Target, the Nonstructural protein from Microviridae sp., a family of small DNA phages (this sequence may be one domain of it): MIFKIFSVYDQKAECYLPPFYLPNRNVAVRTFQDSVNNPSHAFNHHPGDYVLVELGEFDDNSASFDIYPALKSLGTAFEYITKEGQPHESQ
Starting binder, a nanobody: DVQLVESGGGLVQAGGSLRVSCAASGRTSSIIFMGWFRQAPGKEREFVAAIFWSDGGTYYADSVKGRFTISRDSAKNTVYLQMNSLKPEDTAVYYCAAPSLSTDPSTGITEYQQYWGQGTQVTVSS

Co-folded model of the target and the binder:
């Protein structure tokens, strides 16, 4: 299948975390959002410092990478903080 | 570390129903979502469904929407996939997967890790 490739930019450390592969952008956004809203995870403490980015695609059938000419910012962790428990899938 | 064990696979006739389950053990508090992927012989792997641990939010592939329902039992750290109106094209090995977020205390590196089960065979006969 074609996986989407994501990373998180740490603005304070000025580096990208190890990339990760998920089936689509919607699942990736929810994965990041849940990480941000978990007090035991690093992203919760300074959410303005972390940016979710999409880098490209990986085909697990051919081991081929298709990297975007420019990464796509999907926003900071601050944009994904849930204050009132809104259901994320419904939105 | 997280360990995932699938069960409930088997042989079923077209139009029938089957429920598969995935039990998680180990560091289950780090799990973000649990989901299902499938692969038939000679075909590419396919995303099926996911359920998020925080609020029970669900996602489905278009090919299974309206026929499959993912659910969880948080007390048992178990996820279920109820498969209704089964078709021969649903025949595959069904894999459970769970991403987690962790920070290595020796390096300080934070990363997402994906854990996989061994799979359970679902066969739909015509």
């Amino acid at each position: 299948m074609i996986f989407k490739i994501f990373s998180v930019y740490d603005q304070k450390a000025e580096c990208y975390l190890p990339p990760f592969y998920l089936p689509n952008r919607n699942v990736a956004v929810r994965t990041f959002q849940d990480s941000v809203n978990n007090p035991s995870h690093a992203f919760n403490h300074h959410p303005g410092d972390y940016v979710l980015v999409e880098l490209g695609e990986f085909d697990d059938n051919s081991a081929s990478f298709d990297i975007y000419p420019a990464l796509k910012s999907l926003g900071t962790a601050f944009e994904y903080i849930t204050k009132e428990g809104q259901p994320h899938e419904s939105q | 570390d997280v360990q995932l064990v699938e069960s409930g696979g088997g042989l079923v006739q077209a139009g029938g129903s089957l429920r598969v389950s995935c039990a998680a053990s180990g560091r289950t508090s780090s799990i973000i979502f649990m989901g299902w992927f499938r692969q038939a012989p000679g075909k590419e792997r396919e995303f099926v469904a996911a359920i998020f641990w925080s609020d029970g939010g669900t996602y489905y592939a278009d090919s299974v929407k309206g026929r499959f329902t993912i659910s969880r039992d948080s007390a048992k750290n178990t996820v279920y996939l109820q498969m209704n109106s089964l078709k021969p094209e649903d025949t595959a090995v069904y894999y459970c997967a769970a991403p987690s977020l962790s920070t290595d205390p020796s390096t300080g590196i934070t990363e997402y890790q994906q854990y996989w089960g061994q799979g359970t065979q679902v066969t739909v006969s015509s």

Binder residues are numbered sequentially along the chain, not by an antibody scheme. Every structure here is modelled, and every outcome is a predicted shift in binding rather than a measured one.

The site on the target is largely greasy, with polar and charged residues around it. Strand residues F20 and L22 and helix residues V27, T31 and F43 offer apolar contact, while P18 and H41 sit in loops. R30, D34 and S35, all on helices, offer charge or hydrogen bonds, and M1, F3, P23, D59, D60 and N61 complete the surface. In the starting model, CDR1 places F33 on L22 and V27. CDR2 brings F52, S54, D55 and Y59 to the helix around R30. CDR3 supplies L101, I109, T110, E111 and Y112, and framework residues F37, E44, R45 and F47 meet the target near M1 and P23. This starting nanobody is the first baseline.

The first design carries the substitutions S30N, D55A and T103S. It is far inferior to the baseline by the score, so the baseline stays. In the baseline, D55 in CDR2 forms a salt bridge with target R30, while S30 and T103 have no steady contact. Alanine has no charge to offer R30, which may contribute, but the three changes come together and the model finds no dependable placement for the variant.

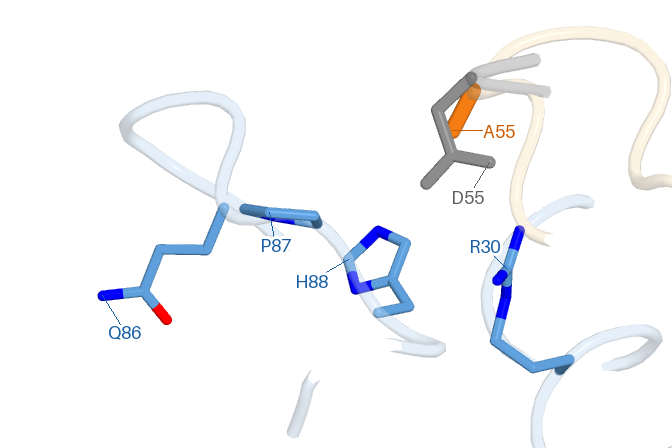
D55A near target R30, Q86, P87 and H88, laid onto the earlier design's pose, with the old side chain gray, the new one orange and target residues blue. Each close-up shows one of several predicted models, with close polar atoms joined by dashes; the text goes by what most predictions agree on, which may be fewer bonds.

Next come L101F and E111M, both in CDR3. The pair is inferior by the score and is not kept. L101 starts on target H41 and F43; F101 reaches V8, L17, F20, S35 and F43 instead. E111 rests on P18, a contact M111 does not hold. I109 also leaves P18, and Y112 loses T31 and its hydrogen bond to S35. The larger ring at 101 may gain its contacts at its neighbors' expense.

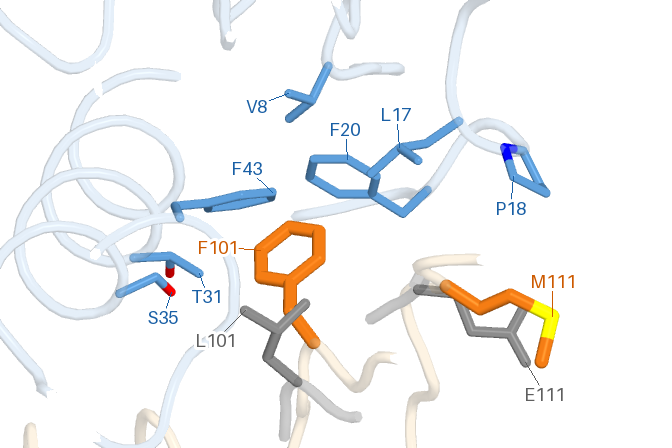
L101F and E111M beside target residues including L17, P18, F20, S35 and F43.

A design with F33Y, Y59L and L101W follows, and it falls far below the baseline, which is retained. F33 covers L22 and V27, Y59 lies against N26, V27 and R30, and L101 meets H41 and F43. The variant has no reliable modelled pose. Tyrosine would bring a polar hydroxyl to the greasy patch under F33, a possible cost, though the result cannot be divided among the three substitutions.

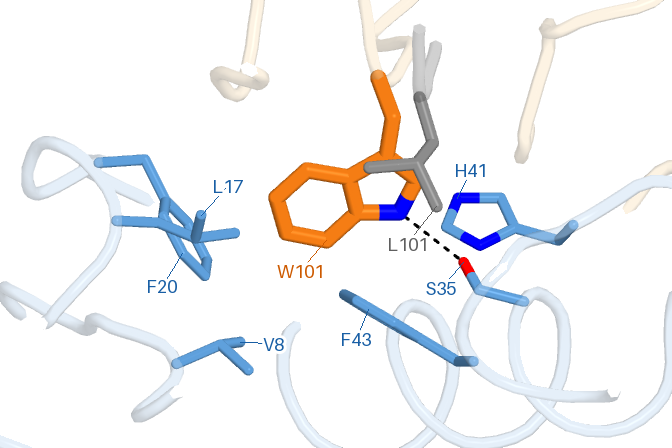
L101W with target residues V8, L17, F20, S35, H41 and F43.

S30N, S106D and E111M make up the next design. By the score it is level with the baseline, and none of the three is carried forward. N30 in CDR1 only grazes H41, and D106 in CDR3 has no steady contact, like the serine before it. M111 keeps the contact with P18 that E111 had, while Y59 gives up V27. With so little changed at the interface, a level result is unsurprising.

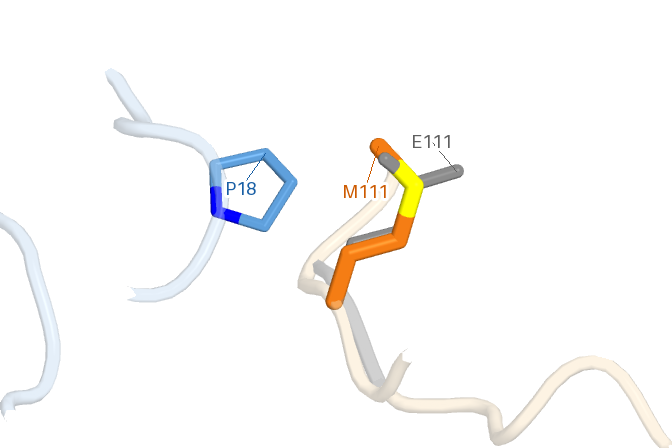
E111M at target P18.

The following design combines D55Y with L101Q. It is far inferior, and the baseline stands. D55 pairs with R30, and L101 sits on H41 and F43. Tyrosine removes the negative charge, and glutamine puts a polar group where a greasy one was; either could hurt. The variant's pose is too uncertain to show which does.

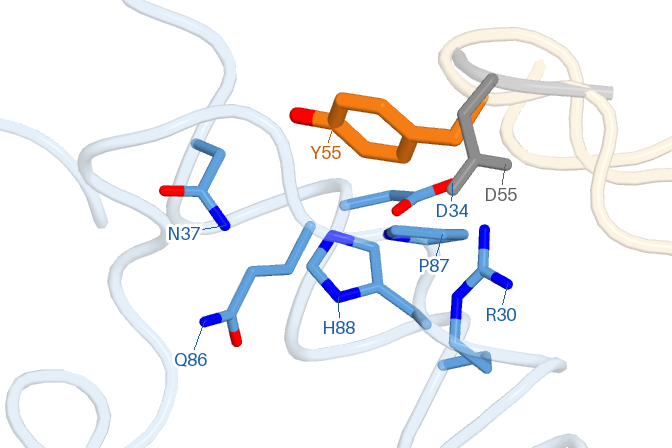
D55Y near target R30, D34, N37 and Q86 to H88, laid onto the earlier design's pose.

S30N returns, now with Y112F. This design is inferior by the score and is dropped. N30 again only brushes H41. Y112, in CDR3, touches F20, T31, S35 and F43 and hydrogen-bonds to S35; F112 keeps F20, T31 and F43 but has no hydroxyl, and the S35 bond is gone. That loss is a likely contributor, although R45 also leaves M1 and T110 leaves L17 and F43.

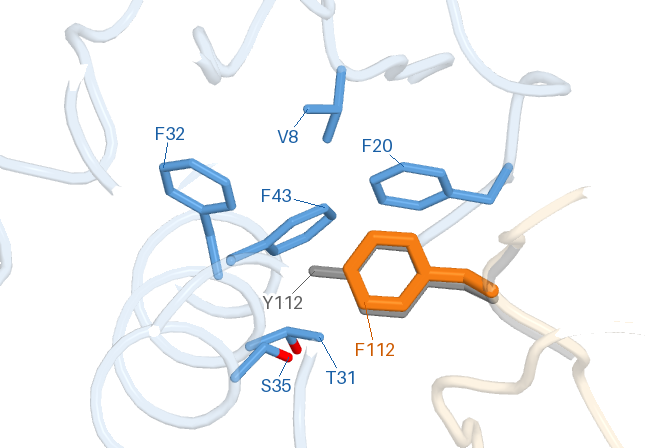
Y112F among target residues F20, T31, S35 and F43.

T58I in CDR2 and T110V in CDR3 come next. Together they are far inferior, leaving the baseline unchanged. T58 has no steady contact, and T110 lies against L17 and F43. Valine is close to threonine in size and merely lacks the hydroxyl, so the earlier contacts do not explain so large a drop, and the variant has no trustworthy pose to consult.

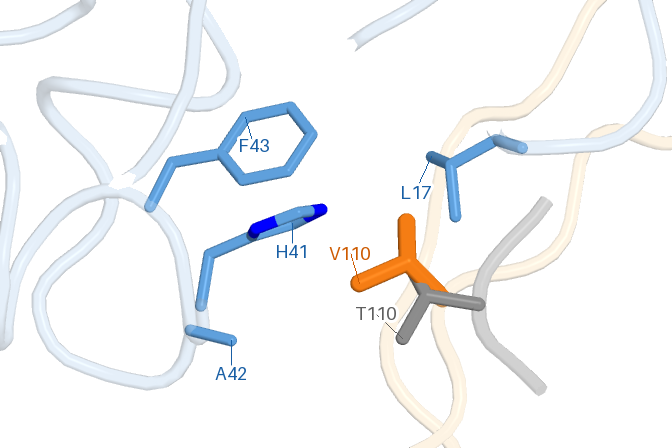
T110V near target L17, H41, A42 and F43.

P99F and L101F, both in CDR3, form the next design. It is far superior to the baseline by the score, so both substitutions are carried forward. P99 has no steady contact, whereas F99 covers F20, L22 and T31. F101 now meets S40 and H41, and T110 also reaches H41; R45 loses M1 and I109 loses P18. The added aromatic surface at 99 suits this greasy patch and probably helps, but the two changes are not separated.

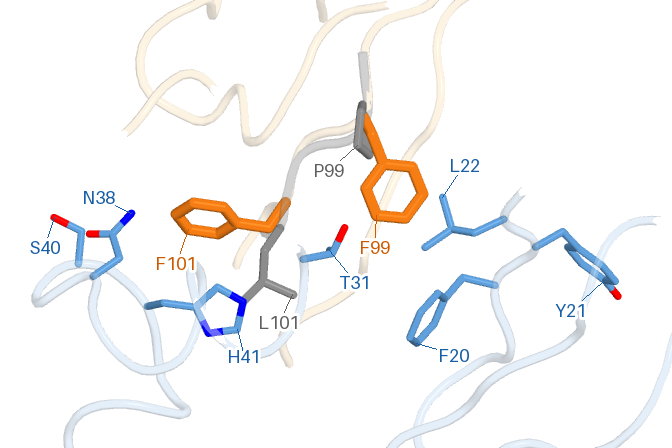
P99F and L101F with target residues F20, L22, T31, S40 and H41.

On that new baseline, the next design adds S54K and Y112F. It is inferior, and neither is kept. S54, in CDR2, hydrogen-bonds to target D34; K54 lies against D34 instead. F112 contacts F20, L22 and T31 but loses F43 and the bond to S35. F99 lets go of F20 and T31, while F101 gains F20, S35 and F43. Phenylalanine's missing hydroxyl again fits the result, with S54K as a possible partner in it.

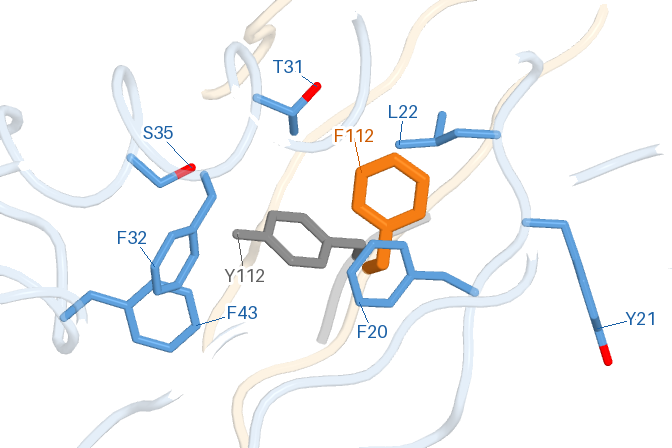
Y112F near target residues F20, L22, T31, S35 and F43.

S100T, T110E and Q114M, all in CDR3, are tried together. The trio is superior by the score and joins the baseline. T100, like S100, has no steady contact. E110 gives up the contact of T110 with H41 and hydrogen-bonds to the backbone of A42. M114 touches Y21 and L22 only lightly. The polar, longer side chain at 110 may account for part of the gain, though I32 also picks up D34 and F101 picks up F43.

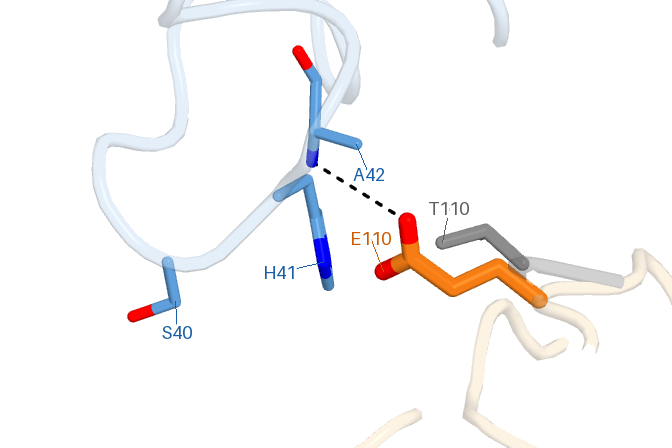
T110E with target residues S40, H41 and A42.

The next design brings F33K, Y59F and E110D. It is far inferior, and the baseline holds. F33 covers L22 and V27, Y59 lies on V27 and R30, and E110 bonds to the backbone of A42. Lysine puts a positive charge against the apolar pair, a plausible fault. Y59F removes only a hydroxyl and E110D shortens an acid, but without a reliable pose their shares are unknown.

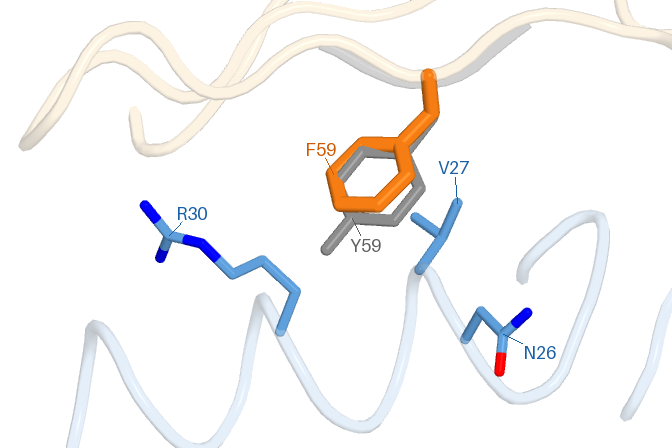
Y59F at target N26, V27 and R30, laid onto the earlier design's pose.

F33L, F52Y and S54N follow. By the score this design is far inferior, and it is set aside. L33 meets T31 in place of L22 and V27. Y52 keeps R30 and T31 and adds hydrogen bonds to T31 and to the backbone of V27. N54 barely reaches D34, where S54 bonds to both R30 and D34. The smaller, non-aromatic side chain at 33 may leave the apolar patch less covered, and Y52's new bonds do not rescue the combination.

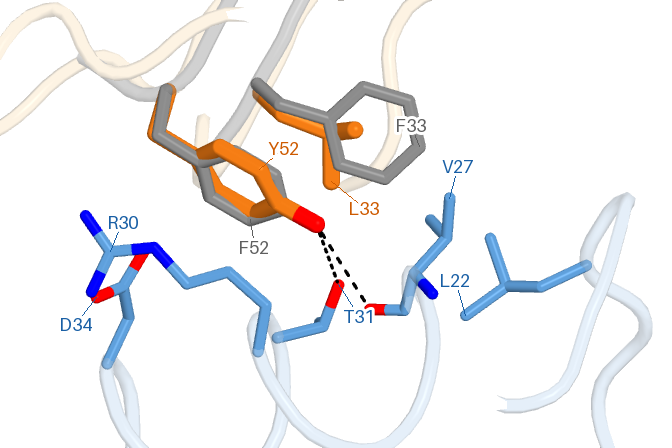
F33L and F52Y among target residues L22, V27, R30, T31 and D34.

D55S and Y112R are paired next, and the design is inferior to the baseline, which remains. S55 trades the R30 salt bridge for a hydrogen bond from its own backbone to D34. R112 holds F20 and a bond to S35 but loses T31 and F43. Y59 gains a bond to N26, while S54 loses R30. Losing the acid at 55 and the aromatic ring at 112 could each cost something.

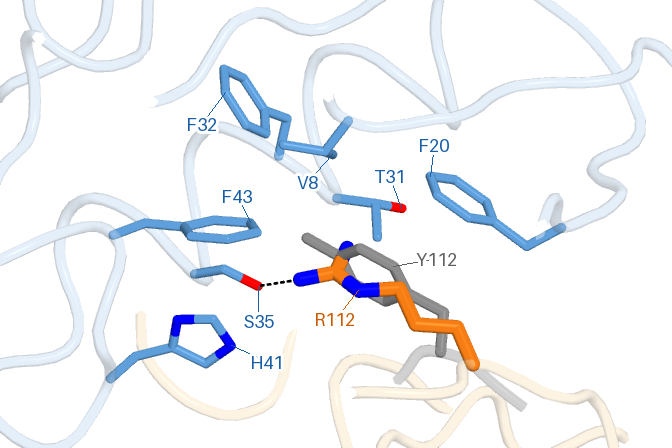
Y112R near target F20, T31, S35, H41 and F43.

Another design joins F33L, D55L and Y112D. It is far inferior, so nothing is carried over. The baseline has F33 on L22 and V27, D55 paired with R30, and Y112 against F20, T31 and F43 with its bond to S35. Here an acid leaves 55 and a small acid replaces the ring at 112, a poor match in principle for both spots. No confident pose supports a finer account.

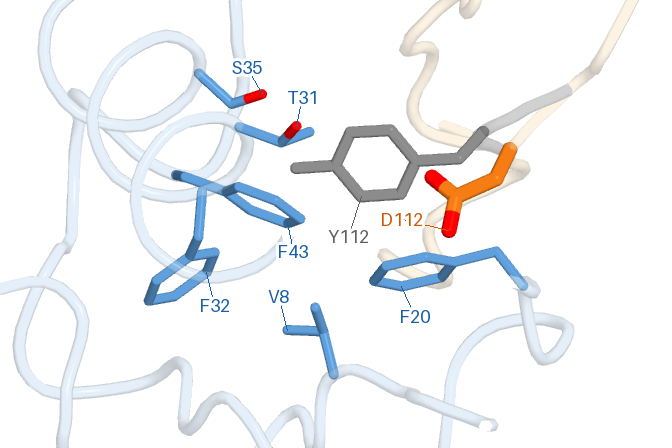
Y112D beside target F20, T31, S35 and F43, laid onto the earlier design's pose.

I32V, F52L and Y112S come together in the next design, and it too is far inferior; the baseline is kept. I32 touches T31 and D34, F52 lies on R30 and T31, and Y112 has the contacts just described. All three replacements are smaller, and two remove aromatic rings, so lost contact surface is a reasonable suspicion. The model gives no firm pose to test it.

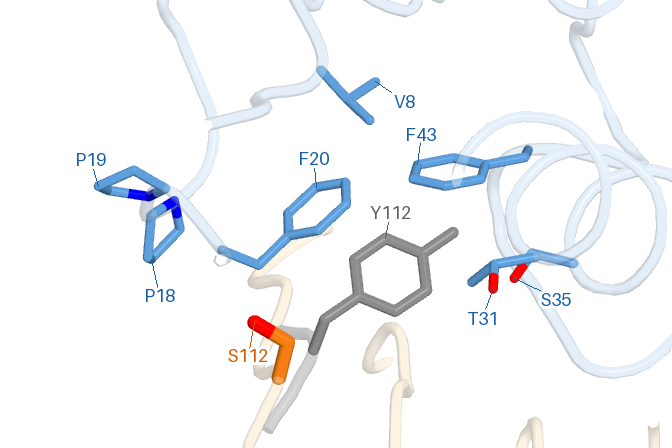
Y112S near target P18, F20, T31, S35 and F43, laid onto the earlier design's pose.

The next design has Y59W and F99Y. It is far inferior, and both are left out. Y59 rests on V27 and R30, and F99 on F20, L22 and T31. Both new residues are still aromatic, so loss of a ring cannot be the reason. Tyrosine does add a polar group at a greasy contact, but the pose is unreliable and the cause stays open.

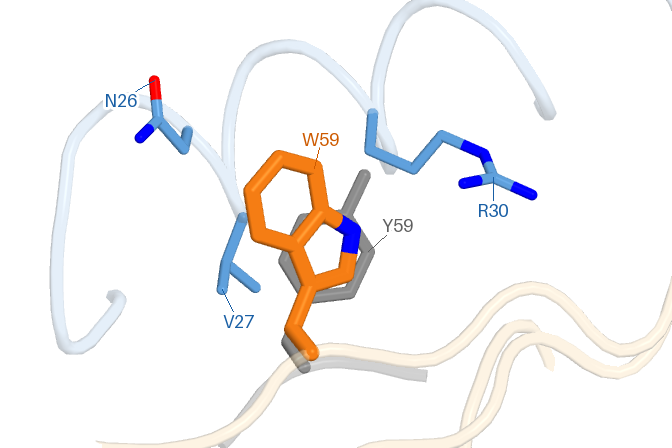
Y59W with target residues N26, V27 and R30.

P105D and E111M, both in CDR3, make the following design. It is superior by the score, and both enter the baseline. D105 has no steady contact, just as P105 had none. M111 stays on P18, where E111 was, and S54 loses its bond to R30. The contacts do not account for the gain. An apolar side chain suits proline, but that alone is thin evidence.

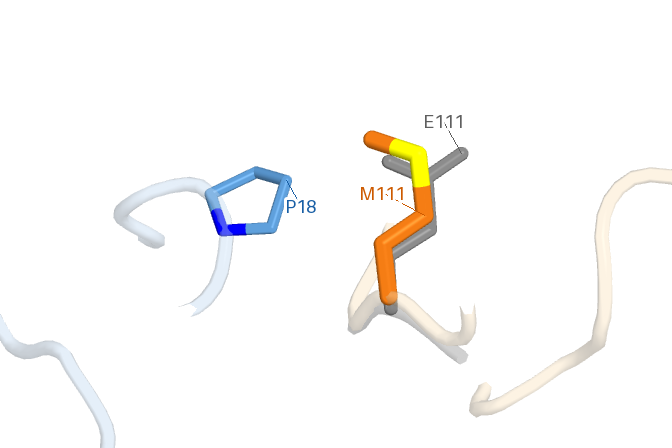
E111M against target P18.

I32M and Y112R are then combined. This design is far inferior, and the baseline is unchanged. M32 keeps T31, as I32 did. R112 retains only F20, losing T31, F43 and the hydrogen bond to S35, and F101 drops L17 and F43. New bonds from E44 to N61 and from S54 to R30 do not offset this. Replacing the ring with a charged chain is the likelier problem, though I32M is not cleared.

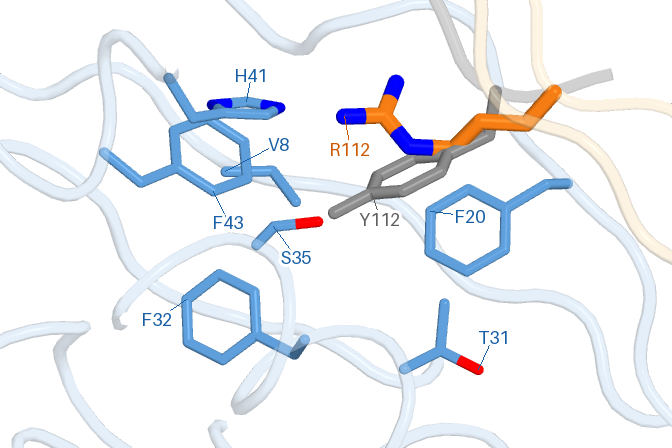
Y112R near target F20, T31, S35, H41 and F43.

F33M, Y59L and E110M form one more design. It is inferior by the score and is not adopted. M33 holds V27 but not L22, L59 keeps all of Y59's contacts with N26, V27 and R30, and M110 reaches L17 and Y50, where E110 only grazes L17, P18 and A42. I32 also loses T31. The reduced cover at 33 may matter; the contacts at 59 show no loss.

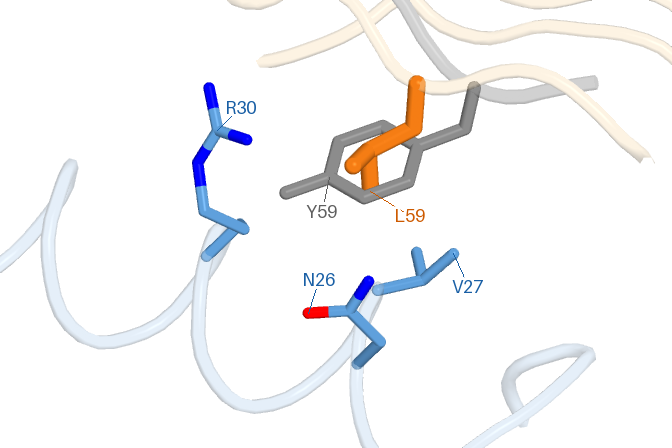
Y59L at target N26, V27 and R30.

The best design overall is therefore the start plus P99F, S100T, L101F, P105D, T110E, E111M and Q114M, and by the score it is far superior to the start.

Final binder: DVQLVESGGGLVQAGGSLRVSCAASGRTSSIIFMGWFRQAPGKEREFVAAIFWSDGGTYYADSVKGRFTISRDSAKNTVYLQMNSLKPEDTAVYYCAAFTFSTDDSTGIEMYQMYWGQGTQVTVSS

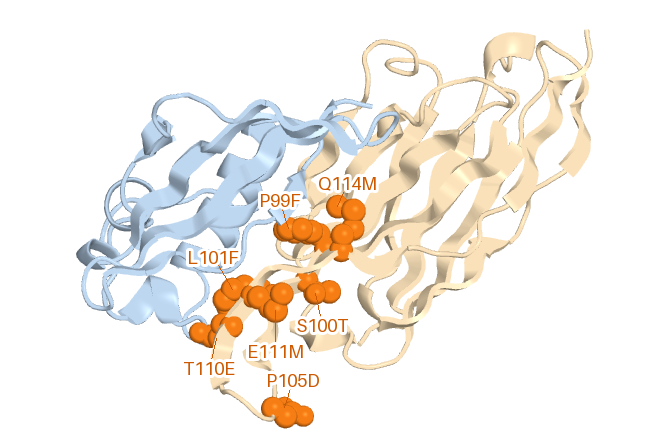
The whole final complex, with the target pale blue, the binder pale orange and the side chains that differ from the start shown as orange spheres.

For this target, the predictions favor an aromatic, greasy core with a few well-placed polar partners. At 33, phenylalanine over L22 and V27 outscores every design with tyrosine, lysine, leucine or methionine there. At 112, tyrosine combines a ring for F20, T31 and F43 with a hydrogen bond to S35; designs with phenylalanine, arginine, aspartate or serine all score lower. At 55, an acid facing R30 is favored over alanine, tyrosine, serine and leucine. These losses always come in combinations, so each preference is strong but not proven residue by residue.

Phenylalanines at 99 and 101 are favored as a pair, over F20, L22 and T31 and over L17, H41 and F43 respectively. Phenylalanine at 101 without the one at 99 appears only in a losing design. Y59 and F52 are best kept, since no design altering them gains, and S54 is a sound partner for D34. Methionine at 111 is acceptable against P18. Glutamate at 110 belongs to a winning set, but its bond to A42 is not steady in the final model.

What to avoid, on these predictions, is charge or added polarity at 33, loss of the acid at 55, and loss of either the ring or the hydroxyl at 112.